Researcher: The target is the universal stress protein UspA-like protein from Halobacteria, and the binder is a nanobody, numbered straight along its chain.
Target sequence: MYQRILLPTDGSESAHAALDHALDIARQYDAELHVLHVVSAAYAEGGPGHATAVEALEEHGEETFERIRERTEALDVETACEQRHGEPHAVIVEYADDADCDLTVMGTHGRTGLQRYLLGSVTEKVVRTSDVPVLTVRHGGSGE
Starting nanobody: EVQLVESGGGLVQAGGSLRLSCVASGITYISLNQAWYRQPPGNERDWVATILDEFIVYADSVKGRFTVSRDNAKNTLYLQMNSLEPEDTATYYCWDEDENIWGQGTLVTVSS

Computed backbone of the complex, before any changes:
């Protein structure tokens, strides 16, 4: 029984596979989908050019939201899109609490040429620290 | 311990090409979010490109000339630099966003 589902996204294929599952669950439970894009605060530490990098990443996030909204509107899923800055795993956990999300859906990534899947750094940290269930969705599976 | 080691720098004539590598070691997960930066002599470090899993964002100054790719099986990030200009002269660094660590850099010198 889920009412508010969090989907952290960076626009990648892994996030796209997670989006498919999040939408399926949201439709089944008539839940809200919360799409979160985090621009890492680590870019603030990198020195000059950060404003340019941050602007480019923020634009990427808005383009990602546009594509997701096309899908969510077509499927009649109530959706909120938000962009935040900070340490990605911390922001994800904090947002889930702030918005009363009760499920977080995240992607994983399989290594090319390997037969097993490993979590990304952000996903691994979210799984360790989340107060709500985390559903991890595999991408880049067999046949590669 | 996670370490990043860049290689492939050197001296190249304007109009030439060079391919940099960044090998990550000591990682217990797939590092999906990485970037290239460069520091021209006497200047501050500039952002070049970021890879978010398979999506790549480039600084305007390198679009169309530079290409980022990654071989996850080898934990290696690449920067293919084509149509090099003297303004591309810099020490190039790879950066791992997930661990917030830097490599030691590899020098690229583009002569006219």
């Amino acid at each position: 029984m889920y009412q508010r589902i969090l989907l952290p996204t960076d626009g990648s294929e892994s996030a796209h596979a997670a989006l498919d599952h999040a939408l399926d669950i949201a439709r089944q439970y008539d839940a809200e989908l919360h799409v979160l894009h985090v621009v890492s605060a680590a870019y603030a530490e990198g020195g000059p050019g950060h404003a340019t990098a941050v602007e480019a990443l923020e634009e990427h996030g808005e383009e990602t939201f546009e594509r997701i909204r096309e899908r969510t509107e077509a499927l009649d899923v109530e959706t909120a899109c938000e962009q935040r800055h900070g340490e990605p795993h911390a922001v994800i956990v904090e947002y889930a609490d702030d918005a009363d999300c009760d499920l977080t859906v995240m992607g994983t990534h399989g290594r090319t040429g390997l037969q097993r899947y490993l979590l990304g750094s952000v996903t691994e940290k979210v799984v360790r620290t989340s107060d709500v269930p985390v559903l991890t969705v595999r991408h880049g599976g067999s046949g590669e | 311990e996670v370490q990043l080691v860049e290689s492939g720098g050197g001296l190249v004539q304007a109009g030439g090409s060079l391919r940099l590598s960044c090998v990550a070691s000591g990682i217990t997960y797939i590092s999906l979010n990485q970037a290239w930066y460069r520091q021209p002599p006497g200047n501050e470090r500039d952002w070049v490109a970021t890879i978010l899993d398979e999506f790549i964002v480039y600084a305007d100054s390198v679009k169309g000339r530079f290409t980022v790719s990654r071989d996850n099986a080898k934990n290696t990030l690449y920067l293919q630099m084509n149509s090099l200009e003297p303004e591309d002269t810099a020490t190039y660094y790879c950066w791992d966003e997930d661990e917030n660590i830097w490599g030691q850099g590899t020098l690229v010198t583009v002569s006219s």
Every structure and binding effect discussed here is computed by a model, not measured. The first candidate carries two edits in CDR2: D to N at position 53 and F to W at position 55. What do they do?

Modeller: The modelled interaction stays about as strong, so the best design so far remains the starting one. Binder D53 hydrogen-bonds to target S12, S14 and H109; N53 keeps the two serines but loses H109. Binder F55 rests against target H60, and W55 adds a hydrogen bond to that histidine. The loss and the gain may offset each other, though the paired edits can't be separated.

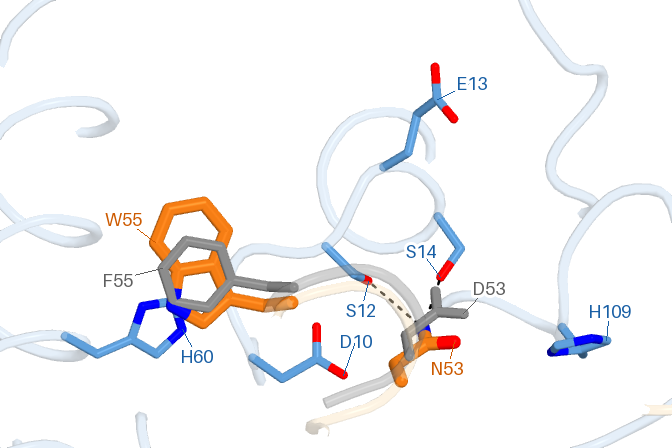
Close-up of D to N at position 53 and F to W at position 55, with the old side chains gray, the new ones orange and target residues including S12, H60 and H109 blue. Dashes in these pictures mark polar contacts in a single prediction; some don't hold up in repeat predictions, and the text doesn't count them.

Researcher: Next come four edits together: I to L at position 30 and N to D at position 33 in CDR1, with F to V at position 55 and V to L at position 57 in CDR2.

Modeller: Predicted affinity is higher, and all four edits are carried forward. The whole pose shifts. Binder L30 moves from target H109, R111 and L118 to G113 and Y117. D33 gains a hydrogen bond and packing with target Y43, where N33 had almost no contact. V55 touches S12 as well as H60, and L57 reaches A56, L57 and H60 on a target helix, where V57 met only A56. Unedited binder E54 now contacts S12 and hydrogen-bonds to the backbone of E13, despite sitting near E13's like charge. Leucine's extra length at position 57 probably helps it cover more of the greasy helix surface, but no single edit can take the credit.

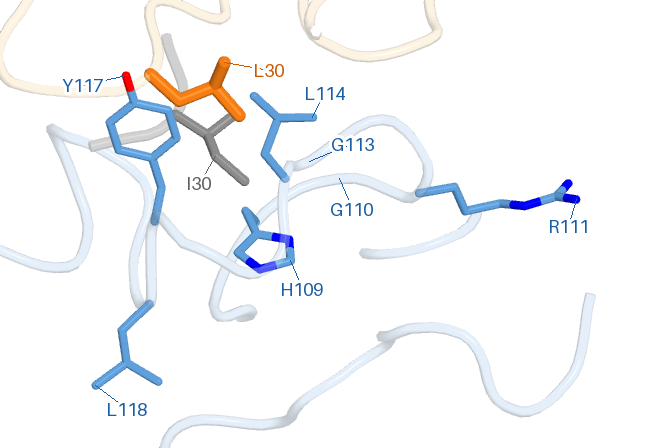
Close-up of I to L at position 30, near target residues including R111, G113, Y117 and L118.

Researcher: Now two CDR1 edits: Y to H at position 29 and A to F at position 35.

Modeller: This pair is predicted to weaken binding, so the best design so far is unchanged. Binder Y29 lies against target S121 and E124, while H29 has only slight contact with T112 and Q115. F35 does gain packing against target Y43, but binder T50 loses its hydrogen bond to that same tyrosine. A plausible reading is that the new ring at position 35 doesn't repay what is lost around it.

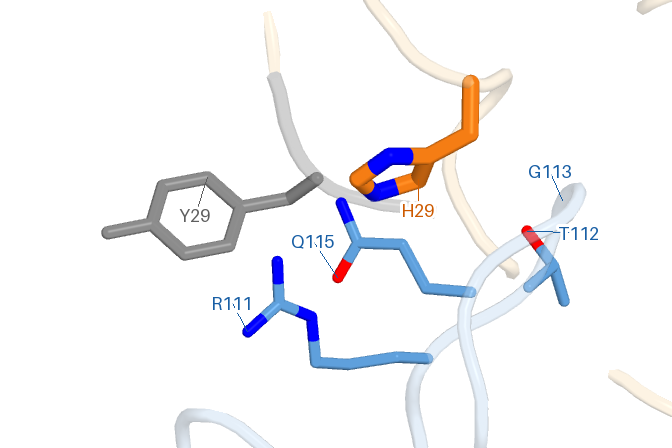
Close-up of Y to H at position 29, with the old binder laid onto the new pose, near target R111, T112, G113 and Q115.

Researcher: What about a single CDR3 edit, D to A at position 98?

Modeller: There is no real change in predicted affinity, and D98 stays. In the best design so far, D98 hydrogen-bonds to target S121; alanine can't, and has only marginal contact there. Binder N100 picks up packing on target A42, while V55 loses its contact with S12. The hydrogen bond to S121 seems to contribute little by itself.

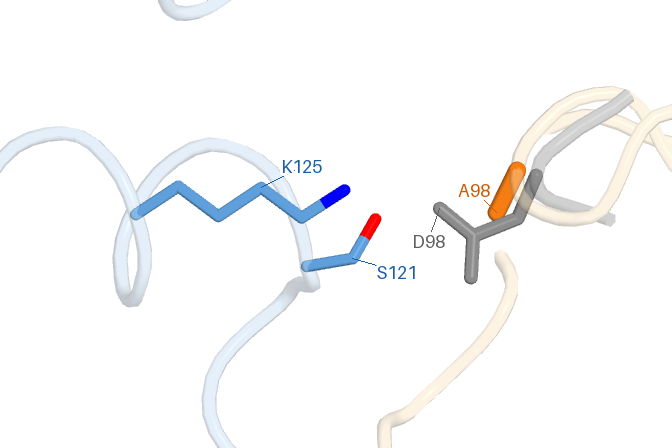
Close-up of D to A at position 98, beside target S121 and K125.

Researcher: And in CDR2, E to D at position 54, which keeps the charge but shortens the side chain?

Modeller: The modelled interaction gets stronger, so D54 is carried forward. Both side chains pack against target S12 and E13 and hydrogen-bond to the backbone of E13. E54 also reaches the backbone of S14, which D54 does not, and the like charge of E13 remains close to either one. The contacts alone don't explain the gain, since the shorter acid makes one fewer.

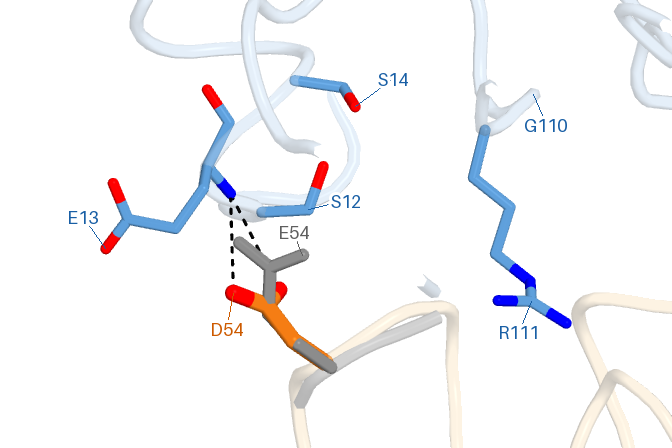
Close-up of E to D at position 54, near target residues including S12, E13 and S14.

Researcher: Two more CDR2 edits: L to P at position 52 and L to T at position 57.

Modeller: The candidate is predicted to bind far more weakly, and neither edit is kept. Before them, binder L52 sits against target D10, and L57 covers L57 and H60. Afterwards the model can't place either new side chain reliably, so no new contacts can be read. Proline stiffens a loop and threonine is smaller and more polar than leucine; either could contribute.

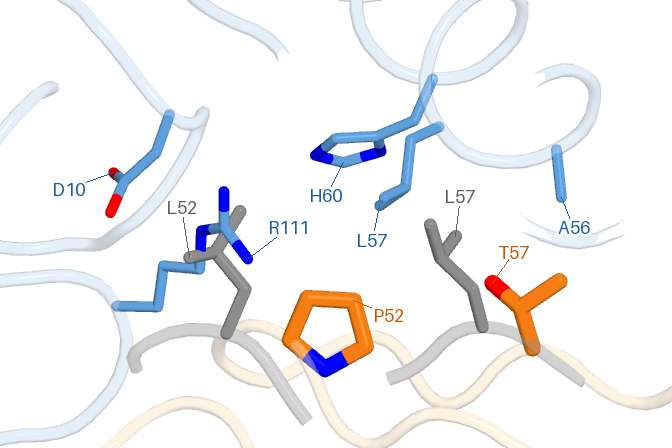
Close-up of L to P at position 52 and L to T at position 57, near target residues including D10, L57 and H60.

Researcher: In CDR3, how does W to F at position 95 fare?

Modeller: It is predicted to weaken binding, so W95 stays. The tryptophan spans target A42 and Y43, whereas the phenylalanine touches only A42. Binder D33 also loses its hydrogen bond and packing with Y43. New contacts appear from L30 to H109 and S121 and from L32 to G120, yet they don't compensate. The smaller aromatic surface is the likely reason.

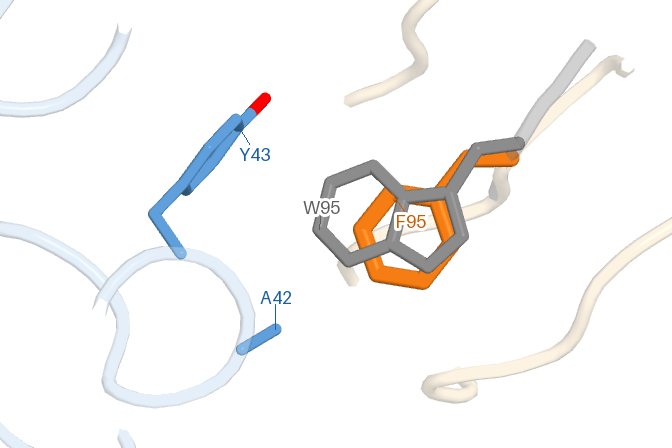
Close-up of W to F at position 95, against target A42 and Y43.

Researcher: Position 52 comes up again: L to P there, this time with V to I at position 55.

Modeller: Predicted affinity is lower, and the best design so far keeps L52 and V55. P52 gives up the contact with target D10 and only grazes L57. I55 still rests on H60 but no longer meets S12. The shared loss of contact may explain the result, without showing which edit matters more.

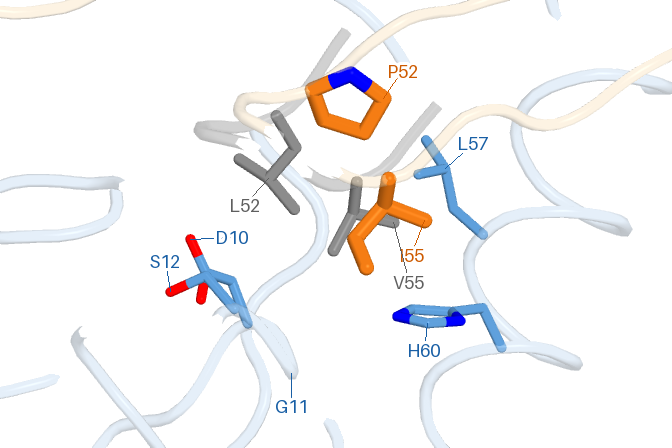
Close-up of L to P at position 52 and V to I at position 55, near target residues including D10, S12, L57 and H60.

Researcher: What does an aromatic ring do further along CDR3, with N to F at position 100?

Modeller: The modelled interaction gets weaker, so N100 is retained. The asparagine has only light contact with target A42 and E45, and F100 packs properly against A42. In exchange, binder D33 again loses its hydrogen bond and packing with Y43, though L30 gains H109. The larger ring may disturb neighbouring contacts more than it adds.

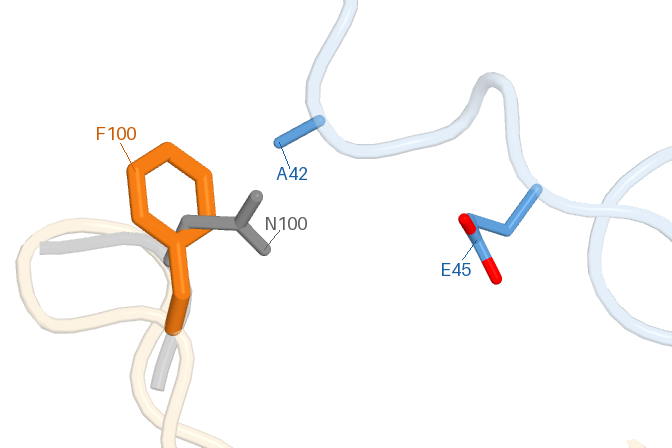
Close-up of N to F at position 100, near target A42 and E45.

Researcher: Back to position 98, now D to E.

Modeller: Predicted affinity is essentially unchanged, so this edit isn't taken up. D98 touches target S121 only lightly in the current pose. E98 is longer and hydrogen-bonds to S121 while forming a salt bridge with K125. Opposite charges suit each other, but the extra contacts bring no visible benefit here, much as removing the acid brought no visible harm.

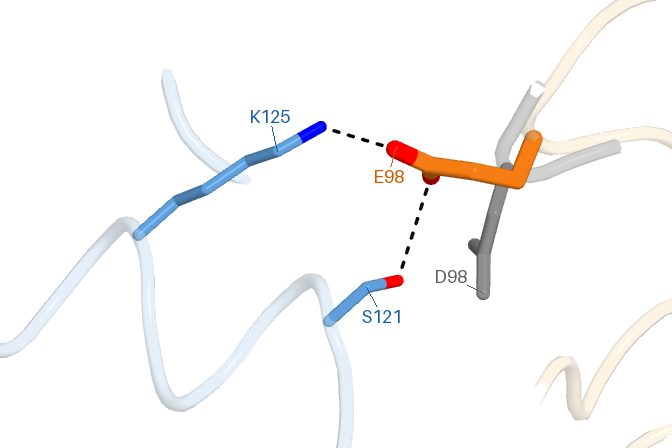
Close-up of D to E at position 98, near target S121 and K125.

Researcher: Does L to M at position 52 behave differently from proline?

Modeller: It leaves the predicted binding about where it was, and L52 remains. M52 swaps target D10 for target L57, a sensible partner for another flexible, greasy side chain. Binder D33 loses its contacts with Y43 and sits near D10's like charge, yet the outcome holds. So losing the D33–Y43 pairing doesn't always carry a visible penalty.

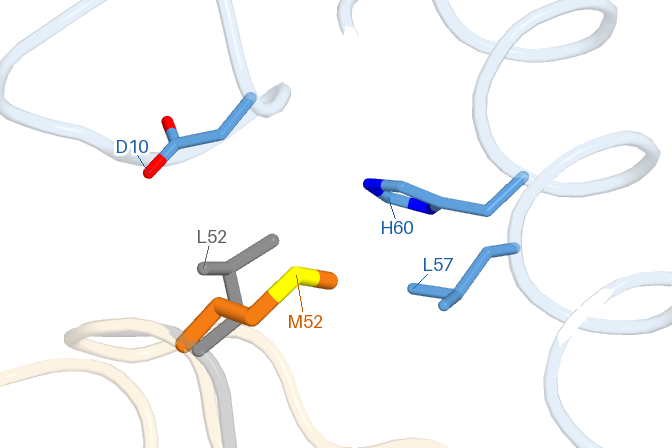
Close-up of L to M at position 52, near target D10, L57 and H60.

Researcher: Four edits at once: L to K at position 52 and D to T at position 53 in CDR2, then D to E at position 98 and N to W at position 100 in CDR3.

Modeller: Binding is predicted to be far weaker, and none of the four is kept. The pose shifts. K52 still meets target D10, but T53 keeps S12 and loses H109. E98 packs on S121 and V122, and W100 lands on G86 and E87. Binder D33 and T50 both lose their hydrogen bonds to Y43, while Y29 and Y37 gain others. D to E at position 98 is neutral alone, so the harm probably lies in the other edits or their combination.

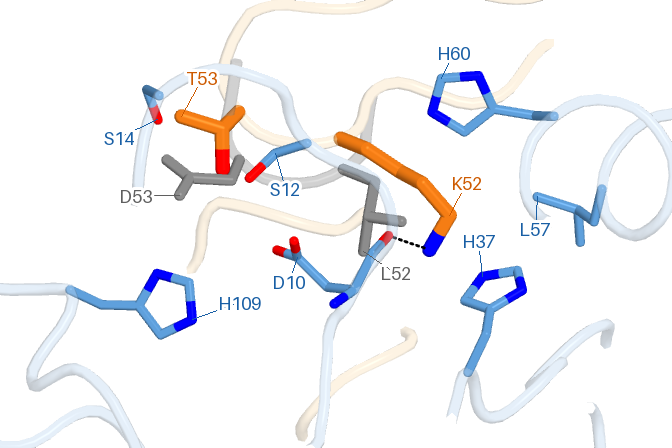
Close-up of L to K at position 52 and D to T at position 53, near target residues including D10, S12, L57 and H109.

Researcher: And two neighbours in CDR3: E to A at position 97 with D to E at position 98?

Modeller: This pair is predicted to strengthen binding, and both edits are carried forward. E97 hydrogen-bonds to target S40 and packs on S40 and Y43; A97 keeps only Y43. E98 gains a hydrogen bond to S121. Since the position 98 edit alone changes nothing, the benefit points towards A97 or the pairing. Perhaps holding a charge at position 97 costs more than its hydrogen bond returns.

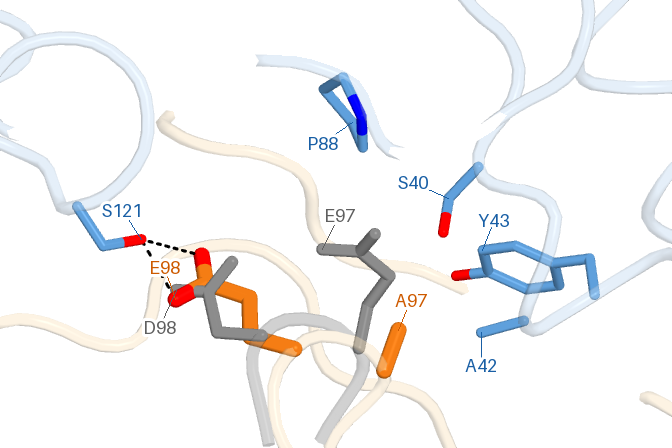
Close-up of E to A at position 97 and D to E at position 98, near target residues including S40, Y43 and S121.

Researcher: Consider L to N at position 30 in CDR1 with D to L at position 54 in CDR2.

Modeller: Together they are predicted to weaken binding, so L30 and D54 stay. L30 now lies against target G110, R111 and L118; N30 trades that packing for a hydrogen bond to the backbone of L119. L54 still touches E13 but loses S12 and the hydrogen bond to E13's backbone. Each edit puts a side chain of the opposite polarity where the old one works, a plausible cause that can't be divided between them.

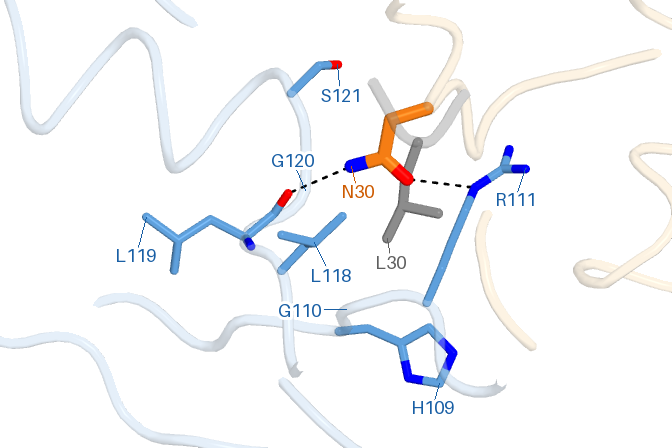
Close-up of L to N at position 30, near target residues including R111, L118 and L119.

Researcher: Another set of four: L to I at position 32 and Q to W at position 34 in CDR1, with D to E at position 54 and L to F at position 57 in CDR2.

Modeller: The modelled interaction gets much weaker, and the best design so far stands. The pose shifts again. I32 keeps target H109 and F57 keeps A56, L57 and H60, but W34 finds no steady partner. E54 loses its packing and its hydrogen bond to the backbone of E13, leaving mainly the nearby like charge. Binder W47 also loses A56. The bulky tryptophan may be hard to accommodate, but the blame can't be assigned.

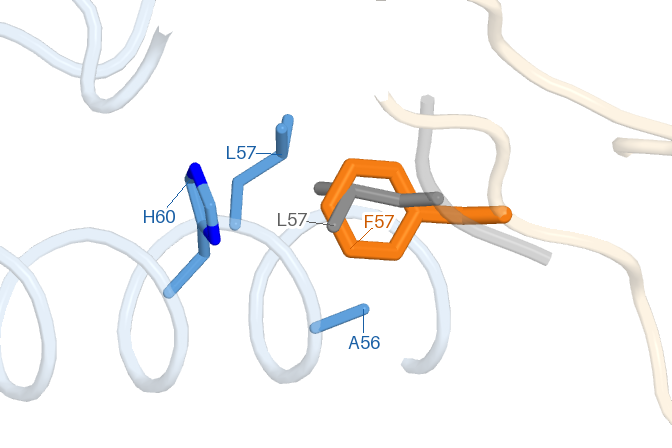
Close-up of L to F at position 57, against target A56, L57 and H60.

Researcher: What if position 34 changes alone, from Q to M?

Modeller: Predicted affinity doesn't move noticeably, so Q34 stays. Both side chains have only faint contact with target Y43. The one other difference is that binder D53 no longer sits close to D10's like charge. With so little contact at this position, a neutral result is unsurprising.

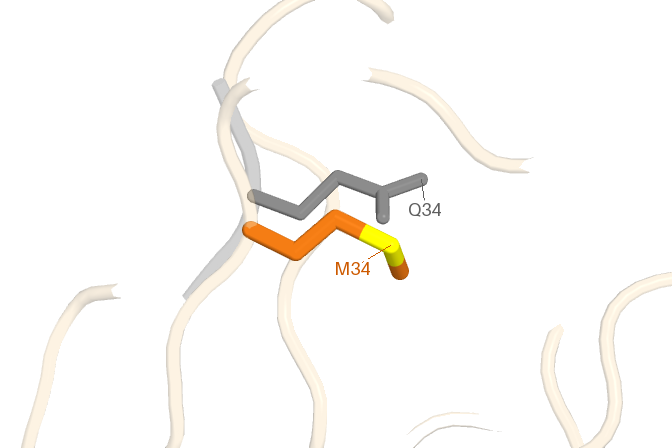
Close-up of Q to M at position 34, where no target residue is close enough to be drawn.

Researcher: Which design is the overall best, then?

Modeller: It is the one holding the edits from the three improved candidates: L30, D33, V55 and L57, then D54, then A97 and E98. Its predicted affinity is far higher than that of the starting nanobody, though whether it really binds is unknown.
Final nanobody: EVQLVESGGGLVQAGGSLRLSCVASGITYLSLDQAWYRQPPGNERDWVATILDDVILYADSVKGRFTVSRDNAKNTLYLQMNSLEPEDTATYYCWDAEENIWGQGTLVTVSS

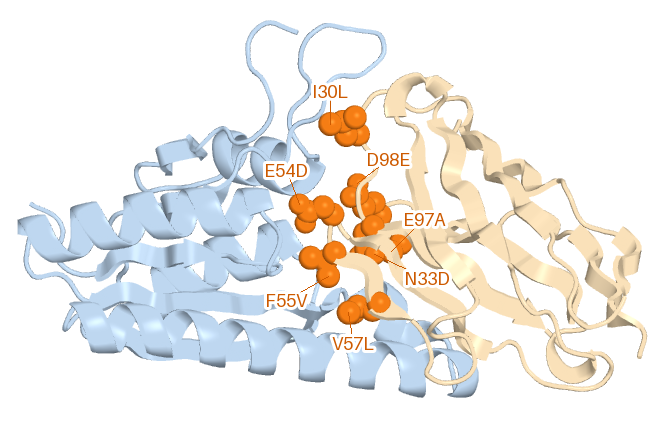
The whole final complex, with the target pale blue, the binder pale orange and the side chains that differ from the start shown as orange spheres.

Researcher: What does this target want from a binder?

Modeller: The predictions favor a greasy CDR2 patch over target A56, L57 and H60, with leucine at position 57 and valine at 55. At position 52, leucine or methionine serves equally well, while both candidates with proline and the one with lysine do worse, always alongside other edits.

Near target S12 and E13, they favor a short acid at position 54. Aspartate beats glutamate in a direct swap, even beside E13's negative charge. D53 adds modelled contacts with S12, H109 and R111, but its own weight is unsettled.

Around target A42 and Y43, keep the broad tryptophan at position 95, and avoid phenylalanine at position 100. D33 and T50 hydrogen-bond to Y43 in the final model, but D33's share of the gain is never isolated. A small, uncharged alanine at position 97 looks favorable, with the caveat that it arrives alongside E98.

In CDR1, a greasy L30 suits the surface near target R111 and L118, though its evidence comes only from combined edits. Positions 34 and 98 tolerate some single changes, so they are poor places to expect large gains. The broader lesson is that an added contact isn't automatically a predicted improvement: side chains must also leave their neighbours well placed.